# Fitting a nanobody to a plant rRNA methyltransferase

We begin with a nanobody modelled against an rRNA adenine N(6)-methyltransferase from a flowering plant, with all three of its CDR loops and part of its framework touching the enzyme.

The target sequence: MLNSSVNEELVNVAGVKDGDLVLDIGPGTGSLTNVLIKAGASVIAIEKDPHMVVLVKERFGSTDQLMVLQEDVTKCHIRSRLSSFIESKNSTGHELKRAKVVANIPFNISTDVVKQLLPMGDIISDVVLLLQDEAALRLTDVSLRKTEHRPVNIFVNFYSDPEYKFKVERSNFFPQPNVDAAVVRFKLKLISDYPPVISIKSFFSMVNSAFNGKRKMLRRSLQHICSALEIEAALMNVGLPTTSRPEELTLDDFVKLHNEIAKV

The starting nanobody: QVQLVESGGGLVQAGGSLRLSCAASGSILRYNSVGWYRQAPGKQRELVAAIAFEEFTYYADSVKGRFTISRDNAKNTVYLQMNSLKPGDTAVYYCNLRERNIGYSNSYWGQGTQVTVSS

Here is the predicted structure of the unmutated complex.
Amino acid sequence: MLNSSVNEELVNVAGVKDGDLVLDIGPGTGSLTNVLIKAGASVIAIEKDPHMVVLVKERFGSTDQLMVLQEDVTKCHIRSRLSSFIESKNSTGHELKRAKVVANIPFNISTDVVKQLLPMGDIISDVVLLLQDEAALRLTDVSLRKTEHRPVNIFVNFYSDPEYKFKVERSNFFPQPNVDAAVVRFKLKLISDYPPVISIKSFFSMVNSAFNGKRKMLRRSLQHICSALEIEAALMNVGLPTTSRPEELTLDDFVKLHNEIAKV
Amino acid sequence: QVQLVESGGGLVQAGGSLRLSCAASGSILRYNSVGWYRQAPGKQRELVAAIAFEEFTYYADSVKGRFTISRDNAKNTVYLQMNSLKPGDTAVYYCNLRERNIGYSNSYWGQGTQVTVSS
């Protein structure tokens, strides 16, 4: 990334202050990491590439503001690593603040990373990512549009308040990519702020079943949970057509439907 | 489509010097991290030196003080100056480019150049 002001804007969007704890995913040679450290953050960085690990460690030396872990973020226990880091920095008895995530991650892992991070609202307050613009729009789209990405939108809105912040033009990168990028912020909900579902596990099982039926009616795609007549009654009880398809439901609609079905 | 061409290998007596070169097509070396790896027979390939886009460098402990990595952006070439060579430095040396950009990460390797250090 050629323009250092983009890294400064990422840090500003996340609201990084002196003394904050930050997870940096895929720091590479540490351009974003440098801005975080200069802002006064204590940083835990997860980097898969051993070449990049040696370079980022060399760049910053033995500072106590940076811990670098050589791990694949898609395969490591981010919660465990981040919790240990938070505990190591809060030994002075300060009020426990939730950490922030600020990262520029490869798109092929961005959905996996989002799915791991968003349920961690007890230890993470904000997730700020630099993504390809299409992915940023897809993850922040709350409209009732037909899309194969709809299960992820229910997930994202359950655990967080997503916000498309701004576009970053492709001229900021070398080699210049074929697409623009964008900055997205996810404000993670505390558990007390989650939609009031009877069971989170059964809620997402229902949502996944609904979308695995592709564009079929919910009365067809959910009949392994209960009968089609029971699904139709539940839909009517929450004010939805008995012919409803999953792409037509909001998060709130899915919450109401789930809780209605769970009464049976 | 990035092509990396190594040169400068050969036979040298212990205590001698060689300078390896890695030339790339286009300006891609200027904006990316470049490393020199080596592989001796029966051993795993190991990173010996690297230079970041931001110009800081890394050296393996076994080569610190003897090897120097540098970059000539005008020629799109990375060099490895190898001094005080030891028989244990005998290996095929490979140039590697780590391309990182938004949404992708790629690794490109040259074909290698043989370095043989006789005692």

Residues are numbered sequentially along each chain, without an antibody numbering scheme. The binder's CDR2 and nearby framework lay against a target helix carrying H51, V54, L55 and R59. In CDR3, R98 and R100 formed salt bridges with the target's D49 and E47, while I102 reached a hydrophobic patch around the target's F107, L130 and F173.

Every structure here came from a model, and every effect on binding was predicted from those structures rather than measured.

## Trial 1: S33Y+R98K

Let's start at the target's H51. The binder's S33, in CDR1, hydrogen-bonded to it, while R98 rested against it and the target's M52 and paired with D49. The calculation strongly disfavored S33Y+R98K, so the starting design remained the running best. The variant could not be placed reliably. A bulky tyrosine may have crowded this polar site, but we cannot separate the two substitutions.

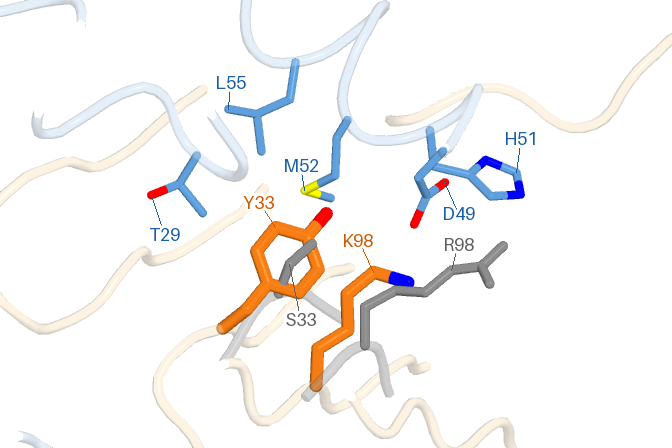
S33Y+R98K is shown with target D49, H51 and M52, with old side chains in gray, new ones in orange and target residues in blue. Each close-up shows one of several predicted models, with close polar atoms joined by dashes; the text follows the consensus of the predictions, so the two can differ.

## Trial 2: Y31K+F53S

Next, Y31K+F53S replaced two aromatic residues. The binder's Y31, in CDR1, touched the target's L2 and F174, whereas F53, in CDR2, had no lasting partner. Predicted affinity was much lower, and the model found no dependable arrangement. Losing the tyrosine's packing is one possible explanation.

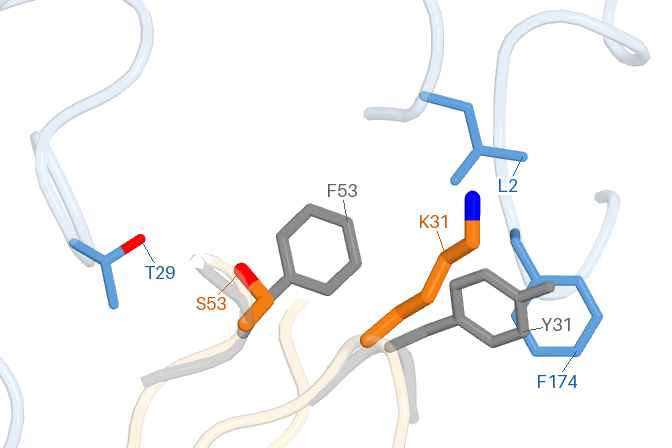
Y31K+F53S is laid onto the earlier design's pose, beside target L2, T29 and F174.

## Trial 3: F53D+F56L

Both substitutions in F53D+F56L fell in CDR2: one at the unengaged F53, the other at F56, which lay against the target's T29, L55 and R59. The calculation favored this pair, and it became the running best.

The binder's D53 now hydrogen-bonded to the target's T29 and touched M1, while L56 settled along the helix against L55, E58 and R59. Elsewhere, the binder's R30 picked up the target's F174 and P175, although Y31 let go of F174 and E54 lost its hydrogen bond to T29. Aspartate plausibly suited the threonine's hydrogen-bonding character while leucine preserved hydrophobic cover, but the credit belongs to the pair.

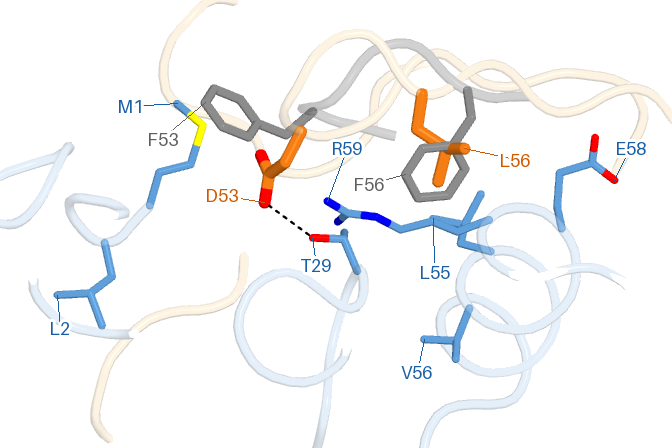
F53D+F56L is shown with target M1, T29, L55, E58 and R59.

## Trial 4: R98F

Here R98F came alone, replacing the arginine that paired with the target's D49, hydrogen-bonded to H51 and touched M52. By the model, the variant was less likely to bind than the running best.

The phenylalanine leaned on the target's D49 and P50, and the nanobody shifted, taking its R30 away from F174 and P175. The likely trouble was that a nonpolar ring could not supply the polar interactions that D49 and H51 invited.

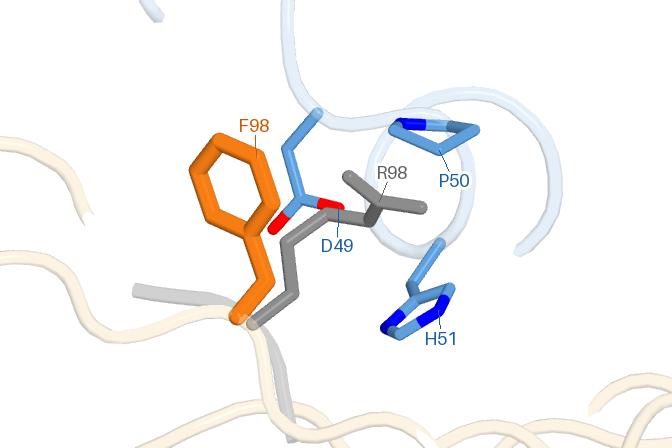
R98F is shown near target D49, P50 and H51, with the old binder laid onto the new pose.

## Trial 5: L56N+I102V

The binder's L56 covered the target's L55, E58 and R59, and its I102 met F107 and F173. With L56N+I102V, predicted affinity fell sharply.

N56 hydrogen-bonded to the backbone of the target's L55 and still touched R59, while V102 contacted the target's F107, L130 and F173. The binder's R30 lost F174. Perhaps the new hydrogen bond did not repay the lost hydrophobic cover on the helix, but these modest changes hardly explain so large a drop.

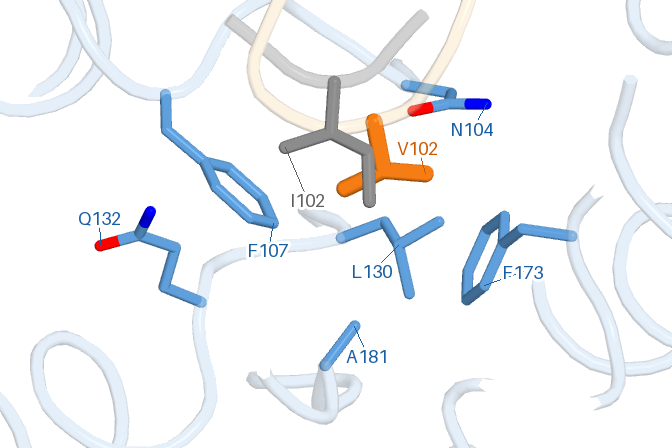
I102V is shown among target residues including F107, L130 and F173.

## Trial 6: R30Y+D53N

Now consider R30Y+D53N. The binder's R30, in CDR1, lay on the target's F174 and P175, and its D53 engaged M1 and T29. The calculation heavily disfavored the pair.

Neither new residue held a stable contact. The binder's G103 gained a backbone hydrogen bond to the target's F107, which apparently did not compensate. Even the similarly shaped asparagine failed to keep the bond to T29, although the accompanying tyrosine could have contributed to that loss.

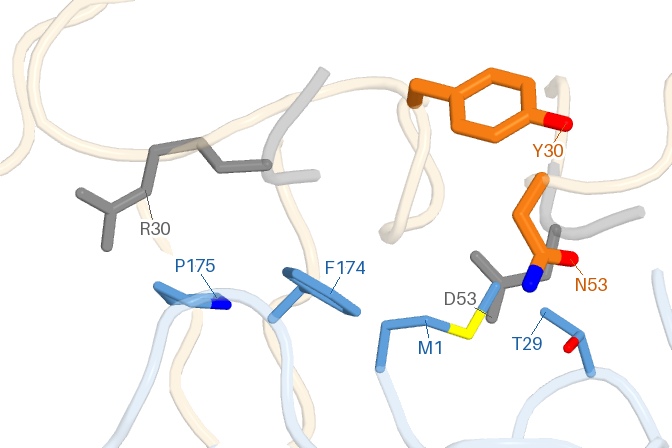
R30Y+D53N is shown with target M1, T29, F174 and P175.

## Trial 7: R98H+R100Q

R98H+R100Q changed both CDR3 arginines. R98 paired with the target's D49, while R100 paired with E47, lay along G26 and G28, and hydrogen-bonded to the G26 backbone. The model judged the variant far less likely to bind and gave it no trustworthy placement. Removing two positive charges opposite an acidic surface was a plausible cause, though their separate shares are unknown.

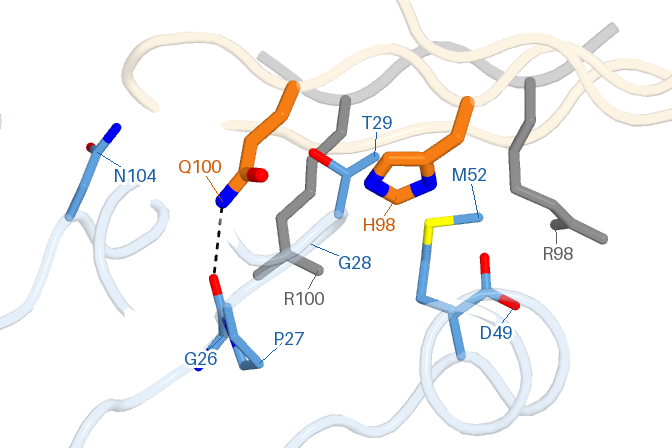
R98H+R100Q is shown with target G26, G28, D49 and M52.

## Trial 8: R30Y+R98P

In R30Y+R98P, tyrosine again replaced the arginine on the target's F174 and P175, and proline replaced the one facing D49, H51 and M52. Predicted affinity was far lower, with no reliable complex to inspect. Proline has no hydrogen-bond donor and constrains the backbone, so it may have disturbed CDR3, but the tyrosine could also have mattered.

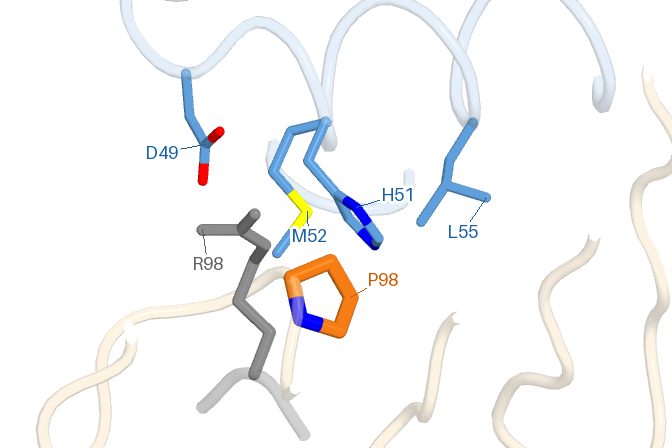
R98P is shown near target D49, H51 and M52, with the variant laid onto the earlier design's pose.

## Trial 9: Y58D+R98F

The binder's Y58, in CDR2, stretched across the target's V54, L55 and E58. Y58D+R98F changed it along with the arginine facing the target's D49 and H51. This combination was strongly disfavored by the calculation.

No convincing pose emerged. Because R98F alone had cost less, the aspartate probably added to the damage: it removed a broad ring and would have brought negative charge near the target's E58.

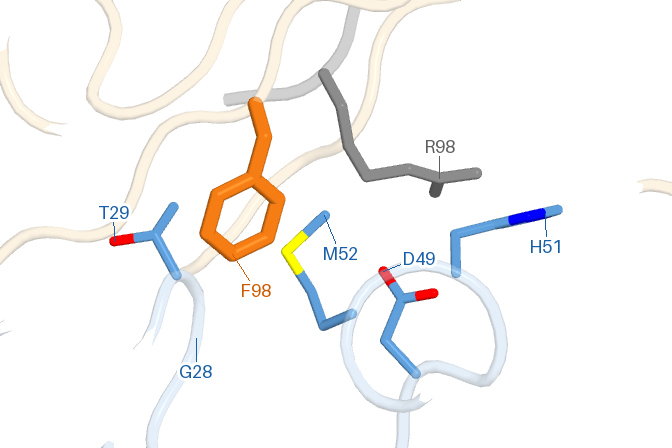
R98F is shown with target residues including D49, H51 and M52.

## Trial 10: R30W

R30W put a large indole in place of the binder arginine resting on the target's F174 and P175. Predicted affinity was lower, leaving the F53D+F56L design as the running best.

The tryptophan did find partners in the target's L131, Q132, F173 and P177, but the nanobody adopted a different pose. Presumably that local packing was worth less than the arrangement it displaced.

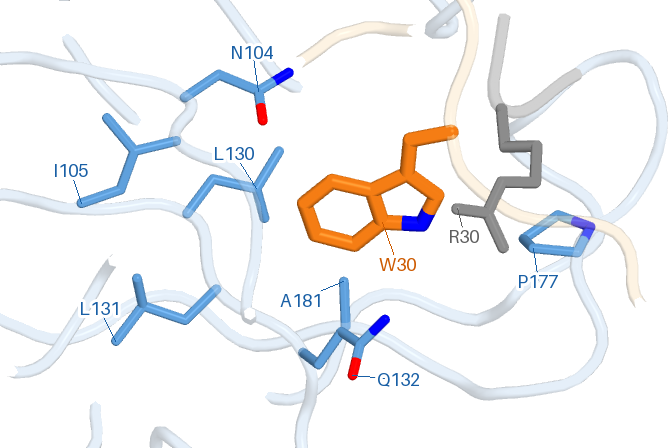
R30W is shown near target L131, Q132 and P177, with the old binder laid onto the new pose.

## Trial 11: G103Y

Back in CDR3, G103 only grazed the target's P106 and F107, and G103Y gave it an aromatic side chain. By the model, this variant was more likely to bind, so G103Y joined F53D+F56L in the running best.

The tyrosine nestled against the target's Q132, F173, P177 and V179 and hydrogen-bonded to the backbone of V179, D180 and A181. The binder's I102 also gained the target's N104 and I105, and its S27 reached F174, though its A52 left L55. Tyrosine seems to have suited this site in two ways, offering a ring for packing and a hydroxyl for exposed backbone.

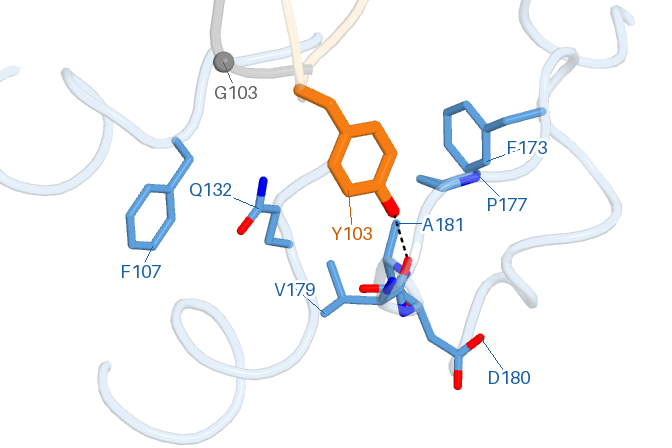
G103Y is shown with target Q132, F173, P177, V179, D180 and A181.

## Trial 12: N101D+Y103R

N101D+Y103R altered CDR3's N101, which merely brushed the target's M1, and the tyrosine now seated against the target's P177 and V179. The calculation disfavored it by a wide margin.

D101 only skimmed the target's P175. R103 touched the target's F107 and P177 and made a backbone hydrogen bond with N108, but the bonds to V179, D180 and A181 were gone, as were the recent gains by the binder's S27 and I102. Losing the tyrosine's fit was the likely cause, though the aspartate was not tested alone.

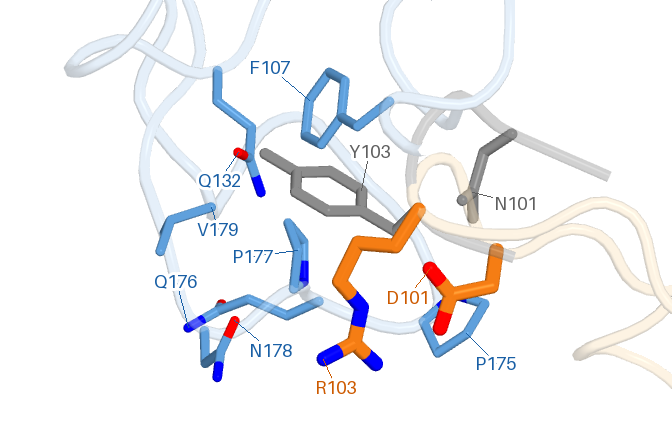
N101D+Y103R is shown with target F107, P175, P177 and V179.

## Trial 13: E54D+R98S

E54D+R98S shortened two binder side chains that formed salt bridges: E54, in CDR2, with the target's R59, and R98 with D49. Predicted affinity was essentially unchanged, and the substitutions were not carried forward.

D54 kept its salt bridge, and S98 hydrogen-bonded to the target's D49 and H51. The binder's L47 and A50 gained contacts on the helix, while its S27 and R30 lost theirs around the target's F174. So, at least in this setting, position 98 did not need a charge. A small polar residue serving the same partners apparently sufficed.

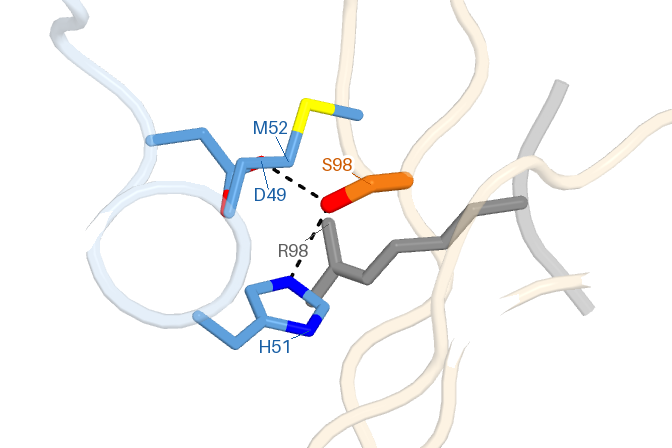
R98S is shown with target D49, H51 and M52.

## Trial 14: Y58D+R98K

Y58D+R98K replaced the tyrosine on the target's V54, L55 and E58, and put lysine in place of the arginine facing D49, H51 and M52. The variant was much less likely to bind, by the model, and its position was uncertain. Aspartate may again have been a poor match for the helix, and lysine lacks arginine's hydrogen-bonding geometry, but neither effect was isolated.

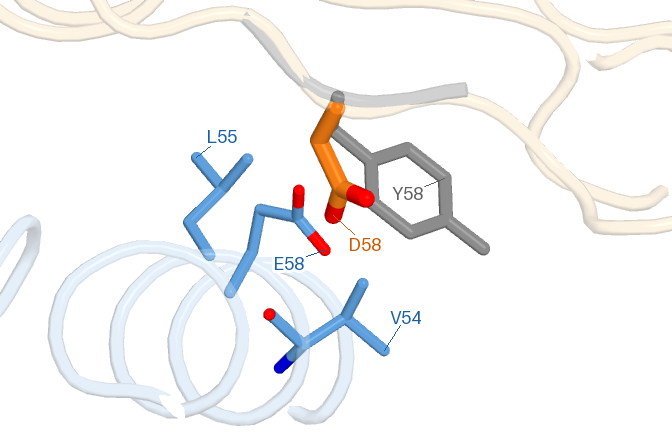
Y58D is shown beside target V54, L55 and E58, with the variant laid onto the earlier design's pose.

## The final design and what the target wants

The overall best design carried F53D+F56L+G103Y. Its predicted affinity was far higher than that of the start, and its interface was modelled with confidence.

Its sequence: QVQLVESGGGLVQAGGSLRLSCAASGSILRYNSVGWYRQAPGKQRELVAAIADEELTYYADSVKGRFTISRDNAKNTVYLQMNSLKPGDTAVYYCNLRERNIYYSNSYWGQGTQVTVSS

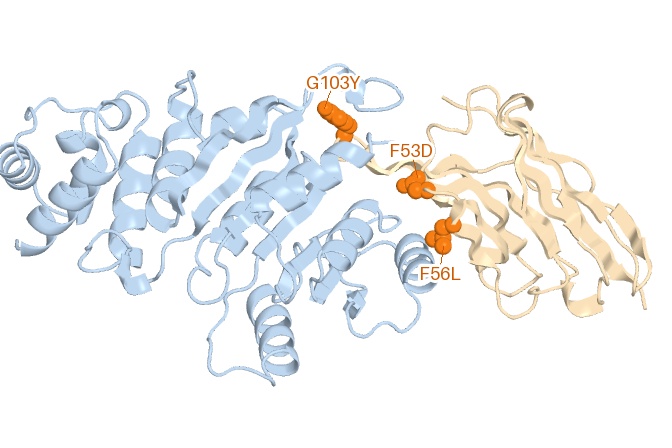
The whole final complex is shown with the target in pale blue, the binder in pale orange and the side chains that differ from the start as orange spheres.

So what should we take away? The clearest predicted preference was for tyrosine at binder position 103, packing near the target's F173 and P177 and bonding to nearby backbone, with hydrophobic I102 beside it. In CDR2, the predictions favored aspartate at 53, facing the target's T29, together with leucine at 56 on the helix. The best design also kept an aromatic Y58 on that helix and an acid at 54 opposite the target's R59.

Binder position 98 appeared to need a side chain able to make polar contacts with both D49 and H51 of the target, as arginine did and serine did alongside E54D. The binder's R100 complemented the target's E47, though it was never changed alone, and its R30 covered the target's F174 and P175.

The predictions argued against phenylalanine at 98 and tryptophan at 30. With less certainty, because these came in pairs, they also discouraged lysine, histidine or proline at 98, aspartate at 58, asparagine at 53 or 56, and arginine at 103. Overall, they favored giving underused positions well-matched partners while preserving the polar contacts and hydrophobic cover already in place.